Scientist: The target is an Lrp/AsnC family transcriptional regulator from the TACK group of archaea, possibly just one domain of it, and the binder is a nanobody.

Target: MKSEKTVSAYVLITCDKGTEESVIEEIRHVDYVKEVQETFGAYNIIAKLVSRKAELIKKAISWQMRKISNVKSTLLLMEV

Starting nanobody: EVQLVESGGGLVQAGGSLRLSCVASGITISGRIMAWYRQPPGNERDWVATIYRKATAYADSVKGRFTVSRDNAKNTLYLQMNSLEPEDTATYYCWDFKNNIWGQGTLVTVSS

Co-folded model of the target and the binder:
Amino acid sequence: MKSEKTVSAYVLITCDKGTEESVIEEIRHVDYVKEVQETFGAYNIIAKLVSRKAELIKKAISWQMRKISNVKSTLLLMEV
Amino acid sequence: EVQLVESGGGLVQAGGSLRLSCVASGITISGRIMAWYRQPPGNERDWVATIYRKATAYADSVKGRFTVSRDNAKNTLYLQMNSLEPEDTATYYCWDFKNNIWGQGTLVTVSS
Repeated sequence: MKSEKTVSAYVLITCDKGTEESVIEEIRHVDYVKEVQETFGAYNIIAKLVSRKAELIKKAISWQMRKISNVKSTLLLMEV
Repeated sequence: EVQLVESGGGLVQAGGSLRLSCVASGITISGRIMAWYRQPPGNERDWVATIYRKATAYADSVKGRFTVSRDNAKNTLYLQMNSLEPEDTATYYCWDFKNNIWGQGTLVTVSS
């Protein structure tokens, strides 16, 4: 049986105040997103992404997540 | 009461290494987003590194040289600094993202 390695990452997201619920729903549909929830502090939302390659996660962030209209910034945290 | 206490700073020659510690009390750091910032003399506070669980991010200026980690049993956040340069001279602060709490800082001076 062949075992495949995956890469996990978390993304911290800021969004326009009051848009958290709608942004979370859009983030659920971004490729590789496994979990998403509100958080408190300097960022509004944290999402977990899992893929076979870090490059795929980075592309999903730049091409899909950052295109969400109320998303202001993202910080990618990669598991090593 | 939440408190963060940094230590491990000092004077080191360029090319050297230091490990900074941040001991937390009043919170459990294992499930928290924690960060290191630094303030060079006469300058603004700059982001250095962030950690959440096993995931990390680093400022470009320190990537490959610095490693953030934590010891959940000791409720302690670490910053391992290797290949230190004079430009790394700063007061280093740990930061608790959720409570927006800073420590008092620990001074690192890197001499040429």

Where do they meet?

Colleague: On a largely hydrophobic surface of target strands, including Y10, L12, I46 and L75 to M78, beside a loop running from T39 to Y43. Numbering is sequential along each chain, not an antibody scheme. All the structures and binding changes here are computational predictions rather than observations.

Scientist: The first round puts I33W/Y52R/A55G into the nanobody. What happens?

Colleague: Binder I33 rests on target L12, Y52 on target Y10 and I46, and A55 on target L77 to E79. Computed binding goes down sharply, and no reliable pose emerges. Bulk or charge on a hydrophobic surface may hurt, but the substitutions can't be separated.

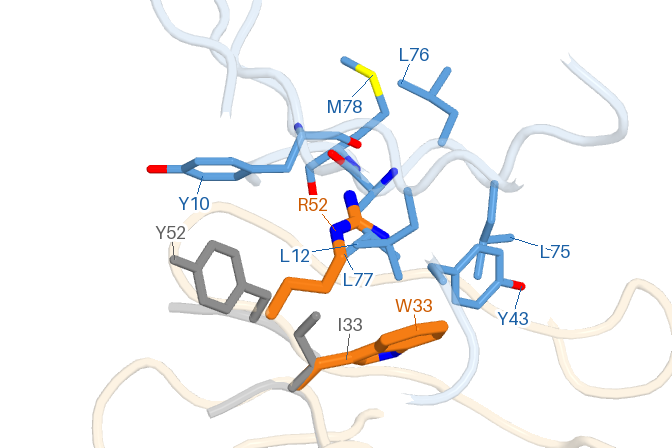
Y52R and I33W laid onto the earlier pose near target Y10 and L12, with old side chains gray, new ones orange and target residues blue. Dashes in these pictures mark polar contacts in a single prediction; some don't hold up in repeat predictions, and the text doesn't count them.

Scientist: What about I33N/Y52P/A55G?

Colleague: The same contacts are at stake. Predicted affinity falls steeply, again without a dependable structure. Proline and glycine might distort CDR2, though N33 could also contribute. The starting design remains the parent, the best so far, on which each round builds.

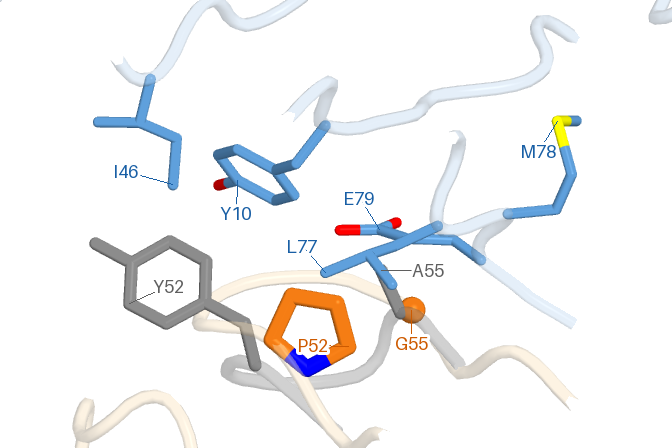
Y52P and A55G laid onto the earlier pose near target Y10, I46 and L77 to E79.

Scientist: And Y52I/K98V?

Colleague: This replaces the ring lying on target Y10 and I46, plus a CDR3 lysine that only grazes target F40 and G41. The variant is predicted to bind much more weakly. Its placement is uncertain, so blaming the lost ring is only an inference.

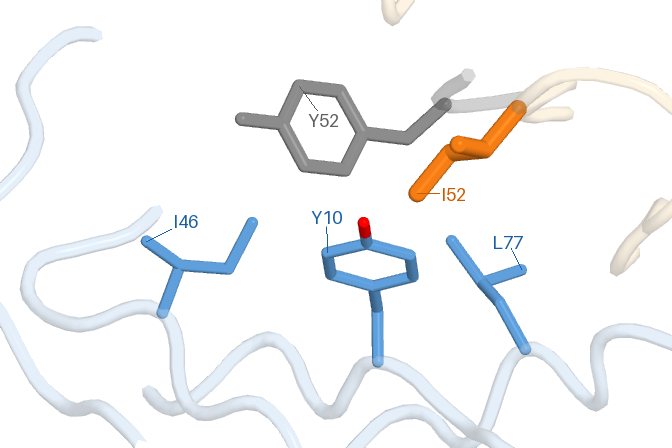
Y52I beside target Y10, I46 and L77.

Scientist: How does I33V/K98S fare?

Colleague: It changes the CDR1 contact with target L12 and that same grazing lysine. Computed binding goes up, and this becomes the parent. V33 still meets L12, and S98 stays marginal. Binder T50 gains contact with target L75, while binder F97 loses target G41. The interface may settle differently, but neither substitution can take sole credit.

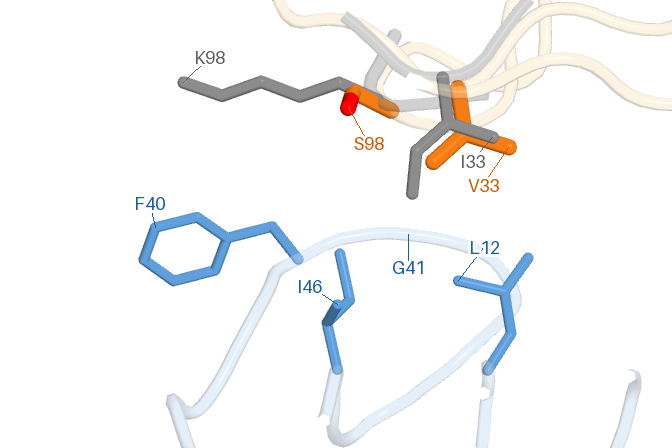
I33V and K98S with target L12, F40 and G41.

Scientist: What does I51K do?

Colleague: I51, in CDR2, has no consistent contact with the target. Predicted affinity falls a long way. Lysine has none either, so contacts don't explain it; perhaps isoleucine supports the nanobody's own fold.

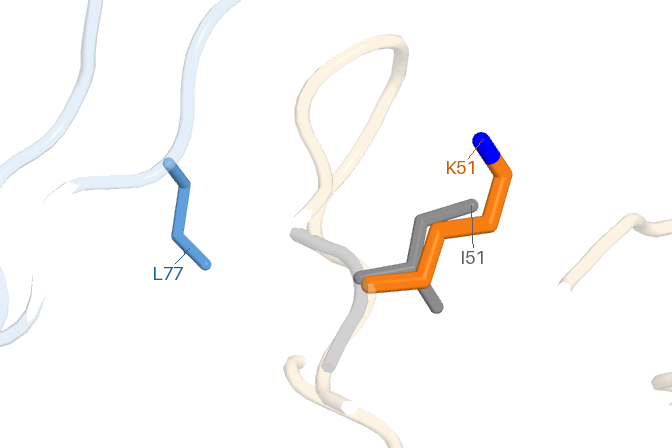
I51K with target L77.

Scientist: And Y52L alone?

Colleague: Leucine replaces the tyrosine against target Y10 and I46. Computed binding goes down heavily, leaving no trustworthy pose. In this parent, hydrophobicity alone apparently can't stand in for the ring.

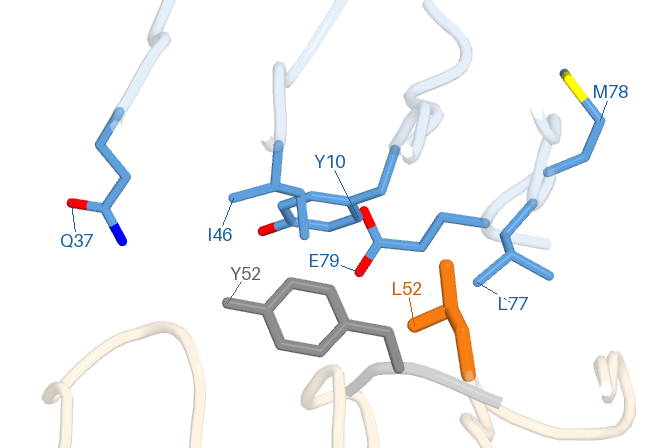
Y52L near target Y10, Q37 and I46.

Scientist: What about Y52L/R53N/F97N?

Colleague: Besides those Y52 contacts, binder R53 leans on and hydrogen-bonds to target Y10, and F97 in CDR3 lies against target A42 and Y43. This variant is predicted to bind more tightly, and all three substitutions carry forward. L52 touches Y10 and I46, and N53 keeps the hydrogen bond. N97 contacts target G41 and Y43 and hydrogen-bonds to the backbone of A42 and Y43, while binder W95 gains contact with Y43. Those loop interactions plausibly compensate for the leucine, though this round doesn't isolate them.

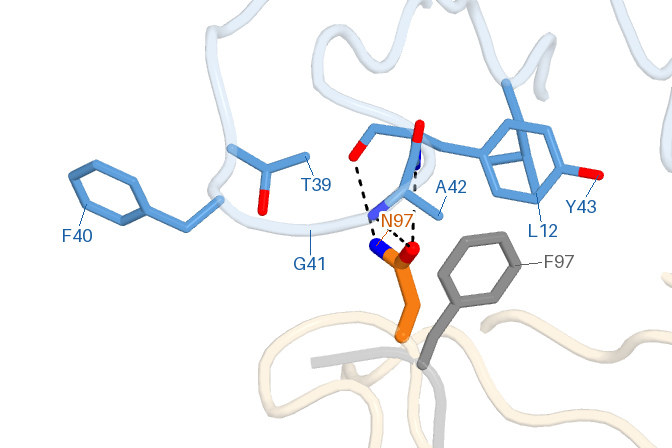
F97N beside the target loop from T39 to Y43.

Scientist: Next is L52I/A57T/N97F.

Colleague: L52 sits on target Y10 and I46, A57 touches target L77, and N97 bonds to the loop backbone. Predicted affinity falls sharply, with no clear docking arrangement. Phenylalanine's side chain can't make asparagine's hydrogen bonds, but the two beta-branched replacements could also fit poorly.

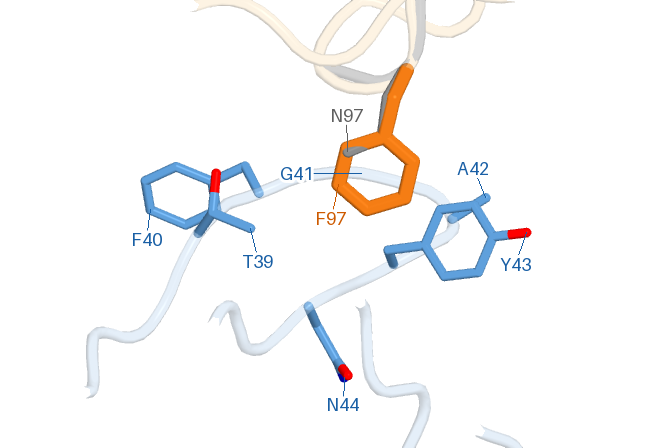
N97F laid onto the earlier pose beside target T39 to N44.

Scientist: And I51P/T56S/N97H?

Colleague: I51 now brushes target L77, T56 pairs backbone to backbone with target M78, and N97 holds the loop. Computed binding goes down greatly, and the pose is unresolved. Proline might disturb the backbone leading into CDR2, although any of the three could be responsible.

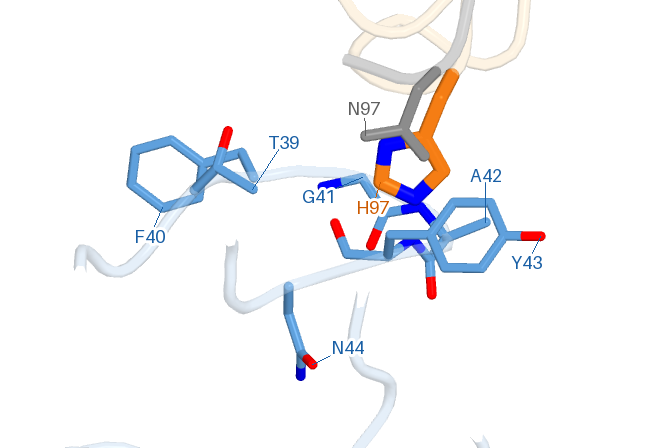
N97H laid onto the earlier pose beside target T39 to N44.

Scientist: What happens with L52G?

Colleague: That removes the side chain touching target Y10 and I46. The nanobody is predicted to bind far more weakly. There is no reliable structure to inspect, but lost packing and a floppier CDR2 are reasonable guesses.

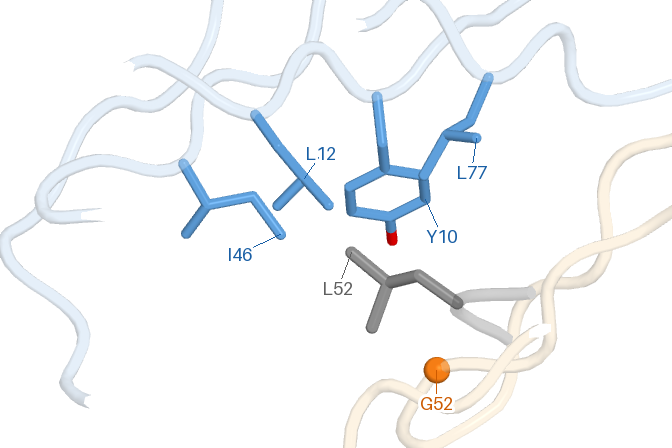
L52G near target Y10, L12 and I46.

Scientist: How about N53K/S98K?

Colleague: In this parent, N53 hydrogen-bonds to target Y10, and S98 to the backbone of target F40. Predicted affinity is essentially unchanged, so the parent stays. K53 keeps the bond to Y10 and adds packing, whereas K98 merely skims F40 and G41. A gain may cancel a loss, or both positions may be tolerant.

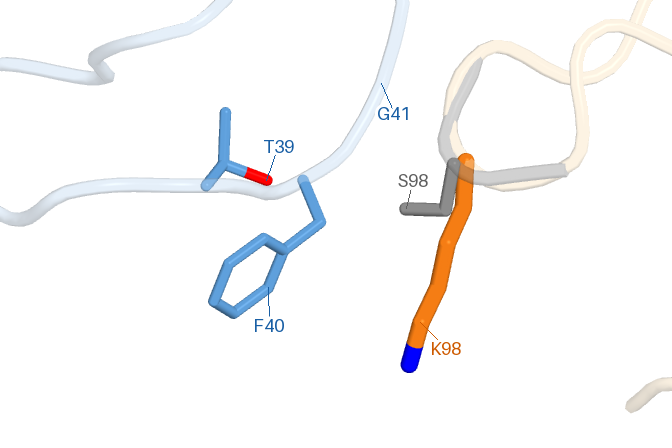
S98K beside target T39, F40 and G41.

Scientist: And L52Y?

Colleague: The leucine on target Y10 and I46 reverts to tyrosine. Predicted affinity rises, making this the parent. Y52 keeps both contacts and adds a hydrogen bond to target Q37. Tyrosine probably suits this spot because its ring covers the hydrophobic patch while its hydroxyl can reach a polar neighbor.

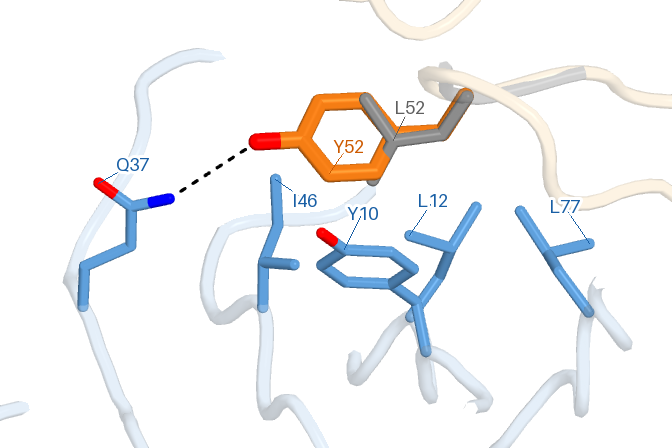
L52Y with target Y10, Q37 and I46.

Scientist: What does W95N do?

Colleague: W95, in CDR3, presses against target A42 and Y43. Computed binding goes down steeply. N95 makes no lasting contact, and binder N97 loses its packing on target G41 and its bonds to the F40 and A42 backbone. The tryptophan seems both to cover the loop and to help position N97.

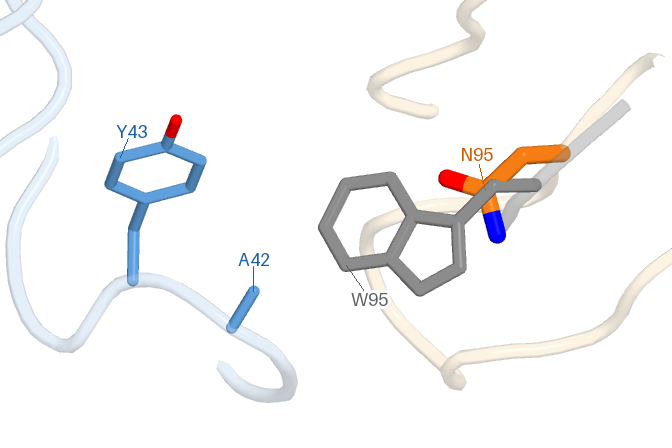
W95N beside target A42 and Y43.

Scientist: And T50K?

Colleague: T50, in CDR2, nestles against target L75 and L77. Predicted affinity falls by a wide margin. K50 keeps L75 and gains packing and a hydrogen bond with target Y43, but loses L77. Burying a long, charged side chain beside leucines probably costs more than the new bond returns.

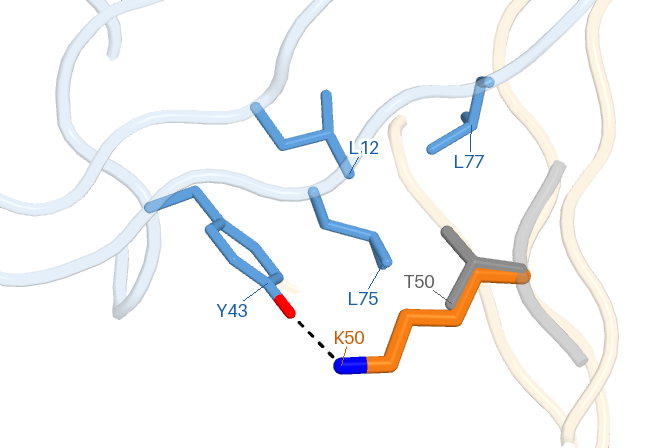
T50K among target Y43, L75 and L77.

Scientist: What about N97I?

Colleague: The parent's N97 hydrogen-bonds to the backbone of target F40, A42 and Y43, and touches G41 and Y43. The variant is predicted to bind much more weakly. I97 rests on A42 and Y43 with only a backbone-to-backbone bond to A42, and binder W95 loses Y43. The loop's backbone apparently needs a polar partner.

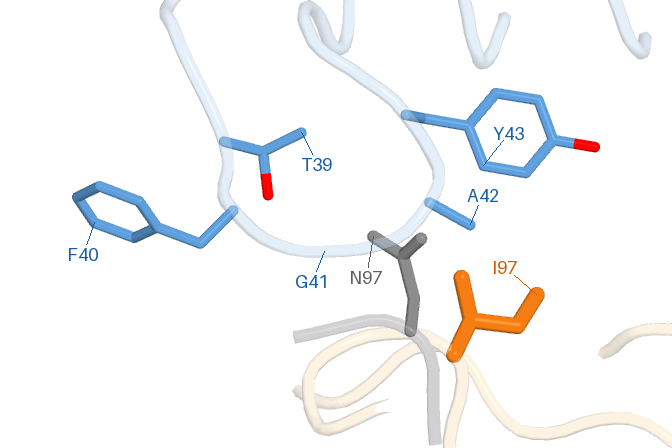
N97I beside target T39 to Y43.

Scientist: And N97F alone?

Colleague: It puts the original phenylalanine in place of that same loop-bonding asparagine. Computed binding goes down sharply. F97 makes the contacts isoleucine does, and binder W95 again loses target Y43. This isolates position 97, and suggests that asparagine contributes to the earlier gain from Y52L/R53N/F97N.

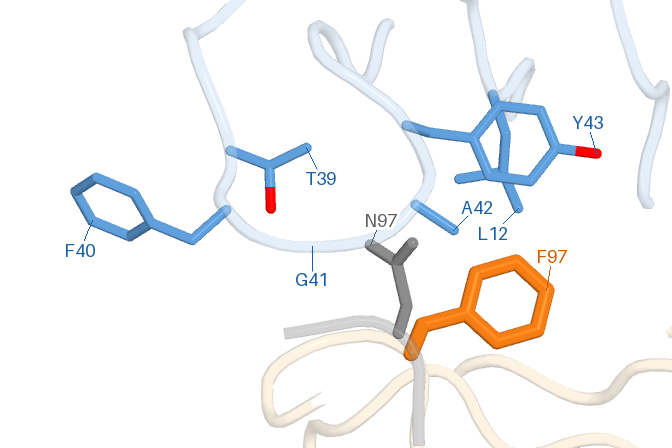
N97F with target L12 and T39 to Y43.

Scientist: How does Y52H/S98G fare?

Colleague: Y52 covers target Y10 and I46 and bonds to Q37, while S98 bonds to the target F40 backbone. Predicted affinity falls, though less drastically. H52 retains the packing without the Q37 bond, G98 hardly reaches the loop, and binder N97 also loses its bond to F40. Missing hydrogen bonds are the likely cause, but each substitution's share is unknown.

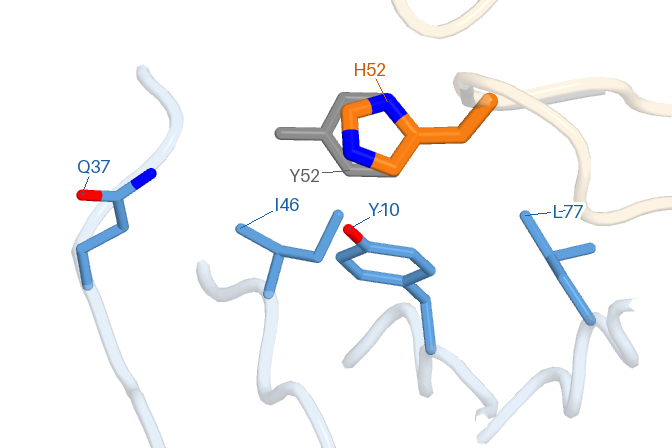
Y52H near target Y10, Q37 and I46.

Scientist: And T56R/A57W/N97F?

Colleague: T56 pairs with the backbone of target M78, A57 lies against target L75 and L77, and N97 grips the loop. Computed binding goes down a great deal, with no credible pose. N97F is already costly alone, so this says little about the two bulkier CDR2 residues.

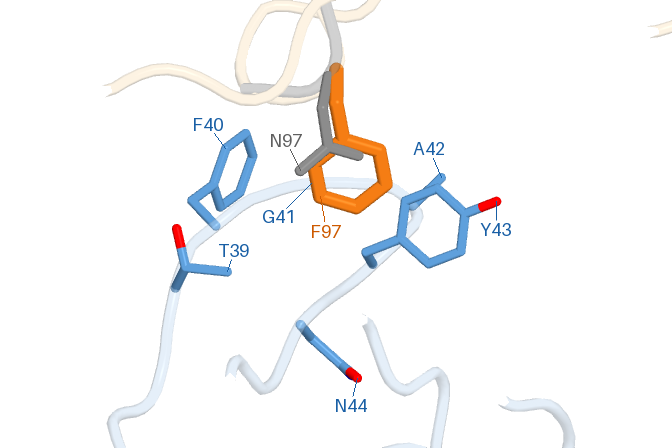
N97F laid onto the earlier pose near target T39 to N44.

Scientist: Which design comes out best overall?

Colleague: The one carrying I33V/R53N/F97N/K98S, with tyrosine restored at 52. It is predicted to bind far more tightly than the start, and its interface is modelled with confidence.

Final nanobody: EVQLVESGGGLVQAGGSLRLSCVASGITISGRVMAWYRQPPGNERDWVATIYNKATAYADSVKGRFTVSRDNAKNTLYLQMNSLEPEDTATYYCWDNSNNIWGQGTLVTVSS

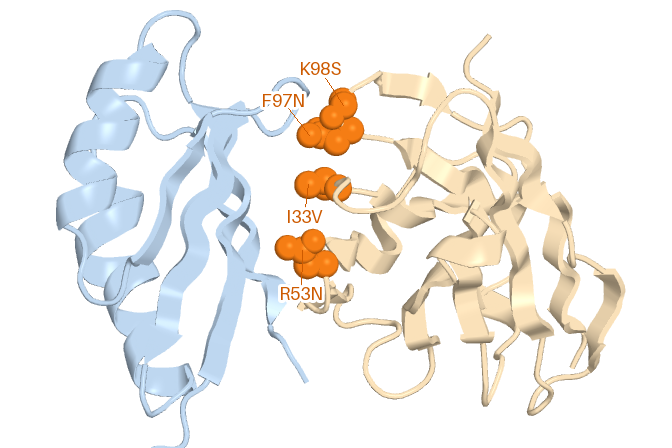
The final complex, with the target pale blue, the binder pale orange and side chains that differ from the start as orange spheres.

Scientist: So what does this target want from a binder?

Colleague: Across the target's strands, the predictions favor mostly compact, uncharged side chains: binder V33 on target L12, T50 and A57 on target L75 and L77, and A55 against target Y10 and L77 to E79. Framework W47 also covers L75, and binder T56 pairs with the target M78 backbone. At binder position 52 they favor tyrosine, which both packs and bonds to target Q37.

At the target's loop, they favor a small polar side chain, N97, bonding to the backbone, with the large aromatic W95 alongside. Binder positions 53 and 98 look more forgiving, at least when changed to lysine together. The predictions argue against lysine at 50 or 51, glycine at 52, shrinking W95 to asparagine, and hydrophobic replacements for N97.